The target is a DUF1573 domain-containing protein from Desulfobacterales.

Target sequence: MSTSGYGGHSVRKIMKVHTNDPAQSLIRIELIGQVKTFVRLSPGHIELSGKAGQKITSTMTITPVDQEIDFKITQSTARDKQNIRFEIKRNDQDAGSPFYELIVENIKNDPGIYADLITIWTDTSRKIPIRVFGNITQ

Starting nanobody binder, numbered sequentially along the chain: EVQLVESGGGLVQAGGSLGLSCSASGLTLSNNANGWYRQAPGKQREFVARIYESGNIFYADTVKGRFTISRDNAKNTVYLQMNSLKPEDTAVYYCSSRVGLDEPYWGQGTLVTVSS

Backbone model:
């Protein structure tokens, strides 16, 4: 499986500058920059799709982008908590550097769609927001 | 009933190659984290390779570059291709499969013996 598409990406920001020029009272300035992430997520978000009543789960790996990065997860919460449960496990022996597994399970019993946000806090004052999408069918 | 059945073990000379298979029934491997572990006599079971639901793959450092894990979703089977085998690779190899937060399922194991 490819892990491409994680780490390092471009960010666009628009800055609005007000001037006293009547022909250009508002100037848009577009800033393009590269954001260096400290973790690689695989996959980049959680999708939970399946039929109601089936066990529907997904596992995301959270890996430091650099072998010298070491952090510990101190807290994690889901915003809504209505449709998922989850657990984070540290794996510190298998691949040379520690990484984490985020395991998410659907708990919605009826068909429907939902979204949630898992926020993971670390001991480096950084946090990792992880989007979760559910699509439960009949 | 869930079953994981390993096959492909045997005797091979150092430097040789061997391919292992793990066929599953009663569960769908593409939805699971699937792995290979091994246990040499008198030693603790150790991790060899894992493929996650997303297709992300991890290897133990001792096998990296020599072993390849793969999955065939249509056949509901996980493979371990072992190249450049060494006597220290001698072990019983076990397939595992984990569904979400449940305890993993384990196969019965297949013996690989690498002679010098």
């Amino acid at each position: 499986m490819s892990t491409s598409g994680y780490g390092g990406h471009s960010v666009r920001k628009i800055m609005k500058v007000h001037t006293n020029d009547p022909a250009q009272s508002l100037i848009r300035i577009e800033l393009i920059g590269q954001v260096k992430t400290f973790v690689r997520l695989s996959p980049g978000h959680i999708e939970l799709s399946g039929k109601a009543g089936q066990k529907i789960t997904s596992t995301m790996t959270i890996t430091p982008v650099d072998q010298e990065i070491d952090f510990k997860i101190t807290q994690s919460t889901a915003r809504d908590k209505q449709n998922i449960r989850f657990e984070i496990k540290r794996n510190d022996q298998d691949a040379g550097s520690p990484f984490y597994e985020l395991i998410v399970e659907n708990i919605k019993n009826d068909p429907g769609i939902y979204a949630d946000l898992i926020t993971i806090w670390t001991d480096t004052s950084r946090k990792i927001p992880i989007r979760v999408f559910g699509n439960i069918t009949q | 009933e869930v079953q994981l059945v390993e096959s492909g073990g045997g005797l091979v000379q150092a430097g040789g190659s061997l391919g292992l298979s793990c066929s599953a029934s009663g569960l769908t491997l593409s939805n699971n984290a699937n792995g290979w572990y091994r246990q040499a006599p008198g030693k603790q079971r150790e991790f060899v390779a894992r493929i996650y639901e997303s297709g992300n793959i991890f290897y133990a450092d001792t096998v990296k570059g020599r072993f390849t894990i793969s999955r065939d979703n249509a056949k509901n089977t996980v493979y371990l291709q072992m190249n450049s085998l060494k006597p220290e690779d001698t072990a019983v190899y076990y397939c595992s499969s984990r569904v979400g937060l449940d305890e993993p399922y384990w196969g019965q194991g297949t013996l690989v013996t690498v002679s010098s």

All structures and outcomes here were computed rather than measured, and real binding may differ.

## Design 1: positions 52, 98 and 102

The starting binder, the first incumbent, received three replacements: Y to G at position 52, R to S at position 98 and D to N at position 102. Y52 in CDR2 had rested against target T59, T61 and E101, hydrogen bonding to the last. In CDR3, R98 and D102 had formed salt bridges with target E101 and K55, respectively.

For this variant, binding probably deteriorated sharply. No reliable pose emerged, plausibly because an aromatic ring and two charge pairs had been removed together.

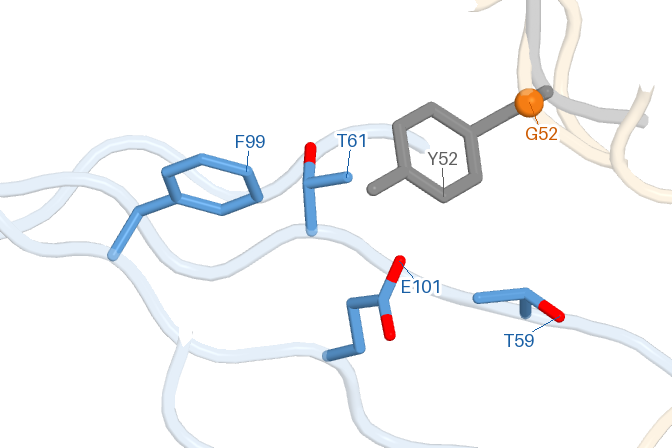
Y to G at position 52, overlaid on the incumbent's pose, with the old side chain gray, the new residue orange and target T59, T61, F99 and E101 blue. These views use one predicted model apiece and draw its polar contacts as dashes; the text counts only contacts that most of the models share.

## Design 2: position 101

The replacement was L to I at position 101 in CDR3. The leucine had lain against target E87, I103 and E105, with a backbone hydrogen bond to E105.

Predicted binding dropped. Isoleucine kept the E87 and I103 contacts but lost E105, while binder G100 gained a backbone hydrogen bond to target T57 and binder N56 left target S42. Isoleucine branches closer to the backbone than leucine, which may have seated the loop less well in this particular binder.

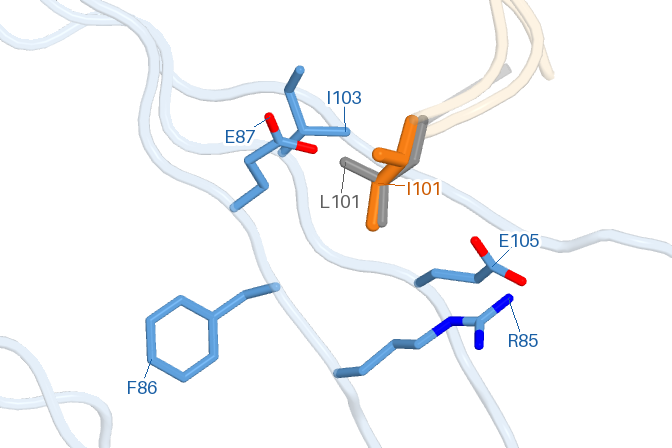
L to I at position 101, beside target R85, F86, E87, I103 and E105.

## Design 3: positions 31 and 58

This design combined N to I at position 31 with F to V at position 58. N31 in CDR1 had only grazed target T57, whereas F58 in CDR2 had covered target T61, A95 and F99.

The variant was predicted to lose much of its affinity. I31 still grazed T57, but V58 reached only F99, and the binder shifted. The smaller side chain may have left a gap in this setting, although neither replacement was isolated here.

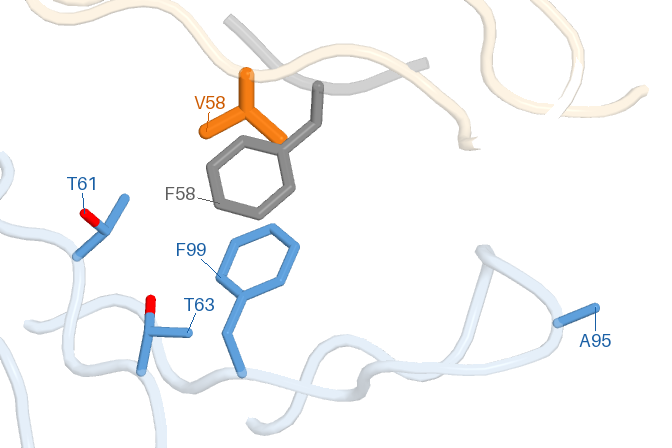
F to V at position 58, with target T61, T63, A95 and F99.

## Design 4: positions 31 and 101

Here N to I at position 31 accompanied L to I at position 101. The asparagine had brushed target T57, and the leucine had contacted target E87, I103 and E105.

Binding was expected to deteriorate. I31 lightly touched target K55 and T57, while I101 retained all three neighbors without the backbone hydrogen bond. The resemblance to design 2 suggested that position 101 was responsible.

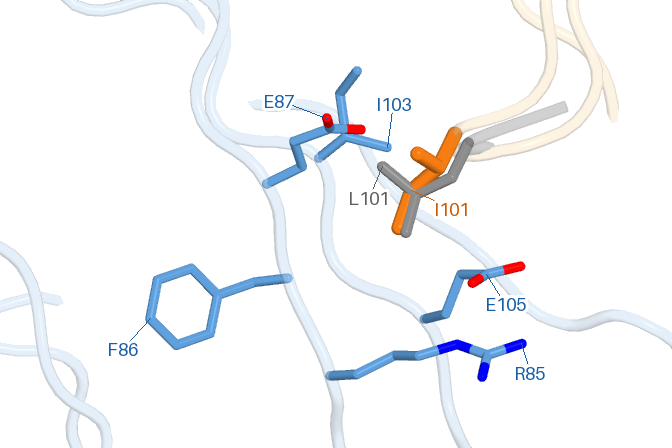
L to I at position 101, among target R85, F86, E87, I103 and E105.

## Design 5: position 31

N to I at position 31 was next made alone, removing an amide that had only skimmed target T57.

Modelled binding held about steady, and the starting binder remained the incumbent. I31 found no lasting partner, suggesting that this peripheral position tolerated polar and hydrophobic side chains alike.

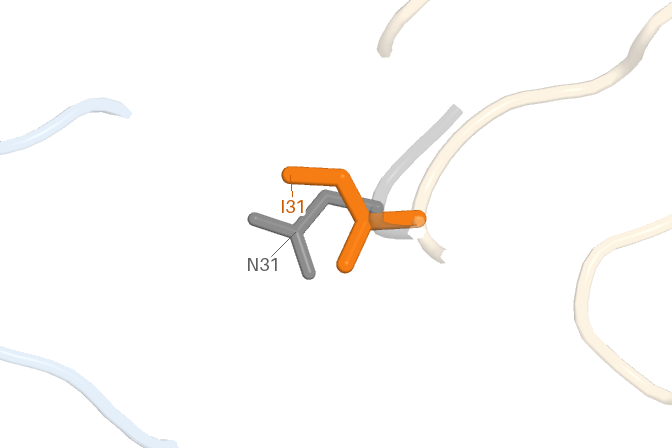
N to I at position 31, with no target residue near enough to be drawn.

## Design 6: positions 53 and 58

The replacements were E to Q at position 53 and F to R at position 58. E53 had touched and hydrogen bonded to target T59, and F58 had lain across target T61, A95 and F99.

The variant suffered a large loss of predicted affinity and could not be placed with confidence. Charged arginine may have suited that partly hydrophobic patch poorly, though removing the charge of E53 could also have mattered.

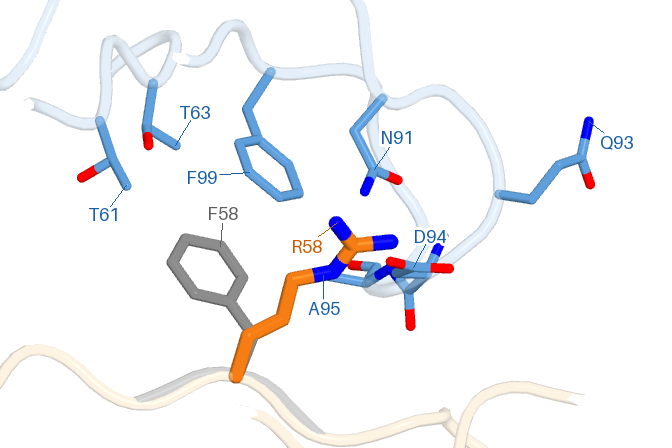
F to R at position 58, overlaid on the incumbent's pose near target T61, D94, A95 and F99.

## Design 7: positions 52, 56 and 102

This design made Y to V at position 52, N to S at position 56 and D to A at position 102. Y52 had contacted target T59, T61 and E101. N56 had touched target S42 and hydrogen bonded to T61, and D102 had paired with target K55.

Computed binding deteriorated greatly, leaving no dependable pose. All three side chains had become shorter and presumably could no longer reach their partners.

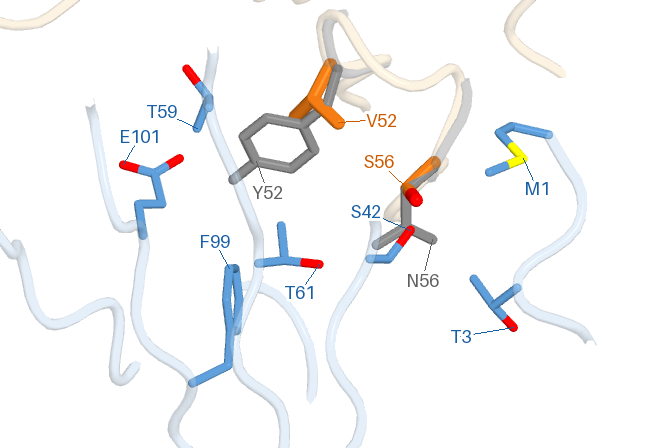
Y to V at position 52 and N to S at position 56, overlaid on the incumbent's pose near target S42, T59, T61 and E101.

## Design 8: position 101

The single replacement was L to Y at position 101, where leucine had nestled against target E87, I103 and E105.

Predicted binding fell steeply, and no trustworthy pose was found. The likely inference was that a site accommodating a compact aliphatic group could not accept a long aromatic ring with a polar tip.

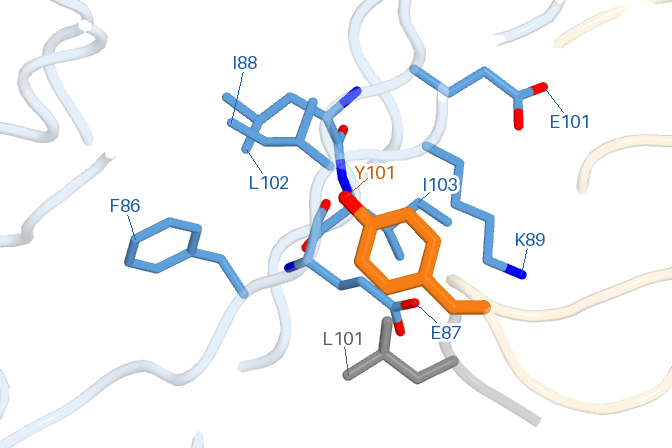
L to Y at position 101, overlaid on the incumbent's pose near target E87, K89, E101 and I103.

## Design 9: positions 52 and 56

Y to R at position 52 came with N to D at position 56. The tyrosine had sat on target T59, T61 and E101, and the asparagine had engaged target S42 and T61.

The variant was computed to lose a great deal of affinity, and its placement was uncertain. Arginine could in principle have paired with target E101, but two new charges may have fitted poorly against this serine- and threonine-rich surface.

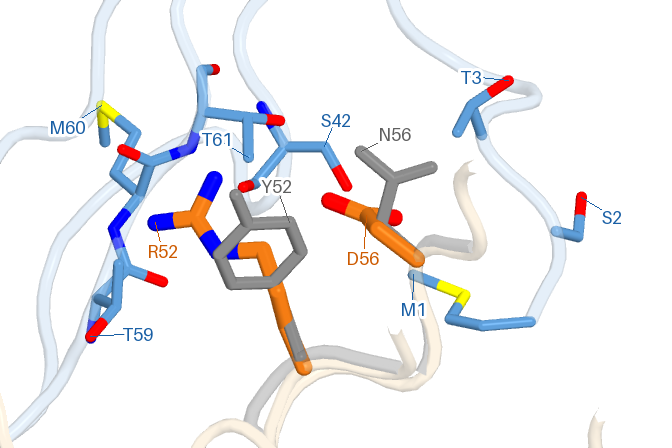
Y to R at position 52 and N to D at position 56, overlaid on the incumbent's pose near target S42, T59, M60 and T61.

## Design 10: position 100

The replacement was G to S at position 100 in CDR3, where glycine had made glancing contact with target T57, I103 and E105.

Binding probably persisted almost unchanged, and the incumbent stayed. S100 brushed target K55, T57 and E105. Binder S54 and R98 gained hydrogen bonds to target S42 and T59, respectively, but binder E53 lost its bond to T59 and binder V99 left K55. Such gains and losses may have cancelled.

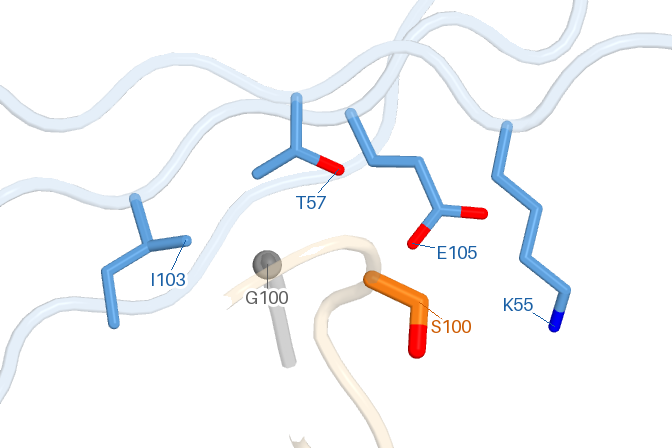
G to S at position 100, with target K55, T57, I103 and E105.

## Design 11: positions 58 and 101

This design joined F to V at position 58 with L to I at position 101. F58 had covered target T61, A95 and F99, and L101 had met target E87, I103 and E105.

Modelled binding rose, and this design became the incumbent. V58 kept only F99, and I101 kept E87 and I103. Elsewhere, binder R50 gained a salt bridge with target E101 and binder E53 a hydrogen bond to target T57, while binder S54 loosened from target P43 and binder N56 lost its bond to T61.

Both replacements had appeared in poorer designs. Together they may have let CDR2 settle differently, a reminder that effects need not add.

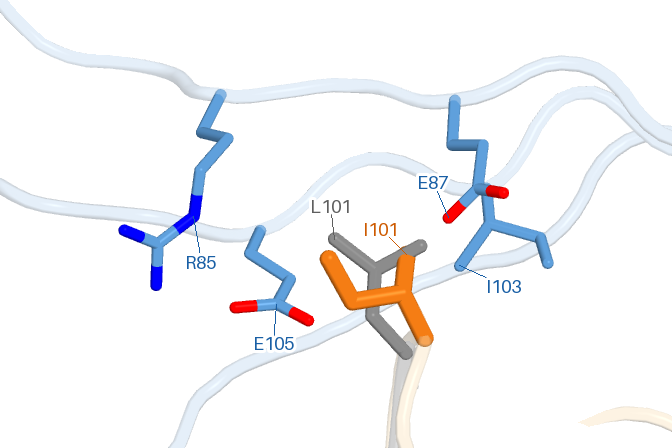
L to I at position 101, facing target R85, E87, I103 and E105.

## Design 12: positions 58, 99 and 101

The new incumbent received V to F at position 58, V to D at position 99 and I to K at position 101. V58 had touched target F99, V99 had leaned on target K55, and I101 had met target E87 and I103.

The variant lost heavily in predicted affinity and had no credible pose. Since the starting binder had accommodated phenylalanine, the charges placed at two CDR3 packing positions were the likelier cause.

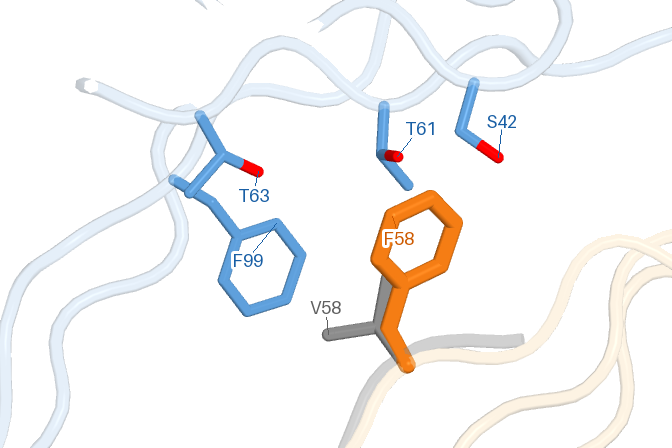
V to F at position 58, overlaid on the incumbent's pose near target S42, T61, T63 and F99.

## Design 13: position 54

The replacement was S to A at position 54 in CDR2, where serine had only skimmed target P43 and S58.

Binding was predicted to improve, and A54 was carried forward. Alanine made no persistent target contact, so the contacts did not explain the gain. Shedding a poorly satisfied hydroxyl at the interface edge was one possibility.

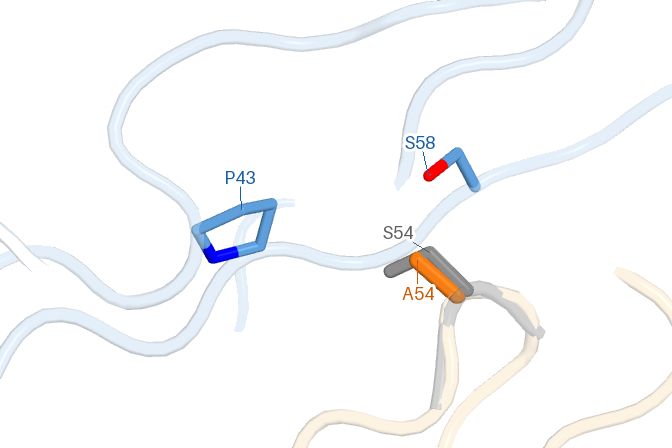
S to A at position 54, near target P43 and S58.

## Design 14: positions 52, 56 and 100

The replacements were Y to W at position 52, N to R at position 56 and G to S at position 100. Y52 had contacted target T59, T61 and E101. N56 by now lay against target S42 and P43 and hydrogen bonded to the backbone of S42 and T59. G100 had grazed target T57, I103 and E105.

Computed binding dropped sharply, with no reliable placement. Serine at position 100 had been tolerated earlier, so crowding by the two larger CDR2 residues seemed more likely.

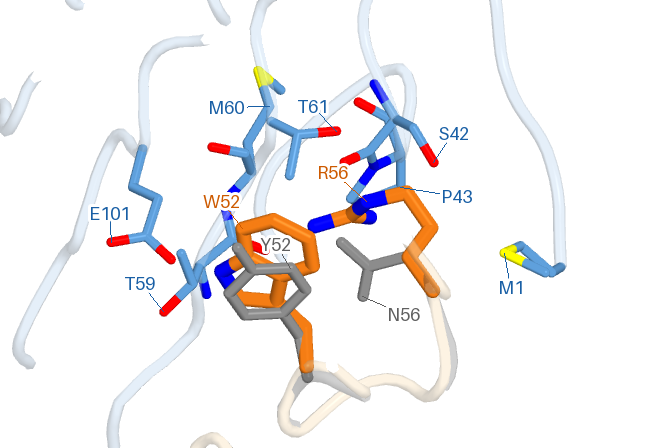
N to R at position 56 and Y to W at position 52, overlaid on the incumbent's pose near target S42, P43, T59, T61 and E101.

## Design 15: position 101

I to L at position 101 restored the original residue. In the current incumbent, isoleucine had contacted target E87, I103 and E105, with a backbone hydrogen bond to E105.

The variant roughly kept its predicted affinity, and the incumbent retained I101. Leucine touched only E87 and I103, suggesting that the E105 contact was dispensable here and that the preference between these isomers depended on the rest of the binder.

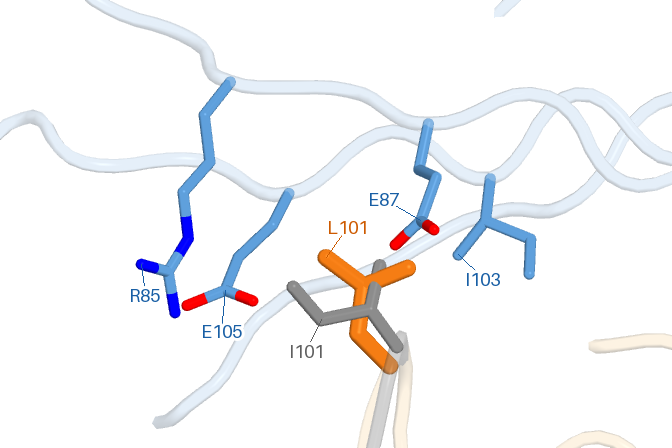
I to L at position 101, beside target R85, E87, I103 and E105.

## Design 16: positions 31, 103 and 104

This design made N to I at position 31, E to K at position 103 and P to T at position 104. N31 had brushed target T57, while binder E103 and P104 in CDR3 had lacked lasting target contacts.

Binding was expected to improve, and all three replacements entered the incumbent. I31 now rested on target Q54, whereas K103 and T104 found no stable partner. Binder F47 moved from target F99 to D94, binder R50 formed a salt bridge with D94, and binder D61 hydrogen bonded to the backbone of target G96. Binder E46 also no longer sat near the like-charged D94. A better fit around this target loop may have helped, but no single replacement could be credited.

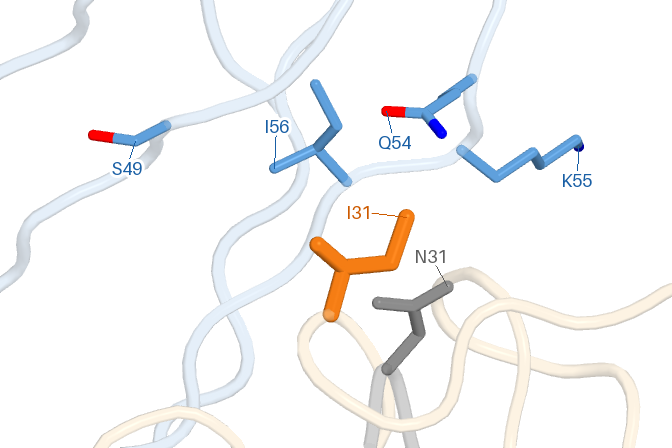
N to I at position 31, with target S49, Q54, K55 and I56.

## Design 17: positions 52, 56 and 59

The replacements were Y to L at position 52, N to E at position 56 and Y to F at position 59. Y52 had engaged target T59, T61 and E101, N56 had bonded to the backbone of target S42 and T59, and Y59 had grazed target D94 and A95.

Predicted binding fell greatly, and the binder adopted a different pose. L52 met target H45, E56 just reached target G44, and F59 had no lasting contact. Losing the hydrogen bonds of Y52 and N56 plausibly released CDR2 from its site.

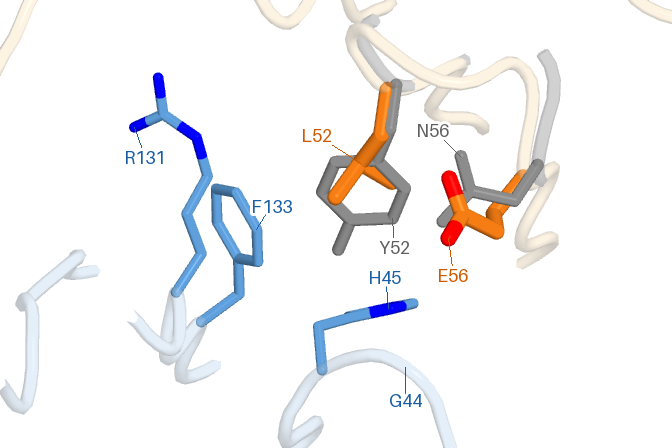
Y to L at position 52 and N to E at position 56, with the incumbent overlaid on the new pose near target G44, H45, R131 and F133.

## What the predictions favored

Design 16 was the best overall, with far better predicted binding than the start. It carried the new residues I31, A54, V58, I101, K103 and T104.

Final sequence: EVQLVESGGGLVQAGGSLGLSCSASGLTLSINANGWYRQAPGKQREFVARIYEAGNIVYADTVKGRFTISRDNAKNTVYLQMNSLKPEDTAVYYCSSRVGIDKTYWGQGTLVTVSS

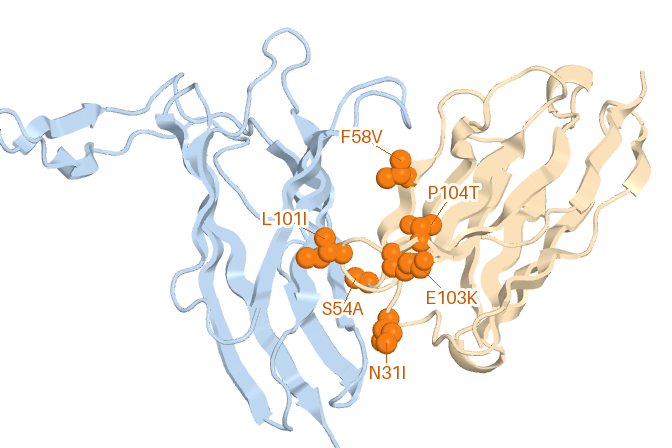
The whole final complex, with the target pale blue, the binder pale orange and side chains that differ from the start as orange spheres.

The predictions favored a CDR2 that combined packing with hydrogen bonds along the target's threonine-rich strand. Binder Y52 covered target T59 and T61 while bonding to target E101, binder E53 bonded to target T57 and T59, and the small amide of binder N56 reached the target backbone. Nearby, the positive charge of binder R50 paired with target D94 and E101, supported by framework residues F47 and D61. Hydrophobic V58 met target F99, and alanine was preferred to serine at binder position 54.

In CDR3, the favored arrangement placed R98 against target T59 and I103, V99 against target K55, and a medium aliphatic side chain at position 101 beside target E87. The best choices at binder positions 58 and 101 depended on the surrounding sequence.

The clearest thing to avoid was tyrosine at binder position 101. The predictions also disfavored every design that replaced Y52, E53, N56, R98 or D102, or put a charge at binder position 58, 99 or 101, although those replacements were only ever made in combination.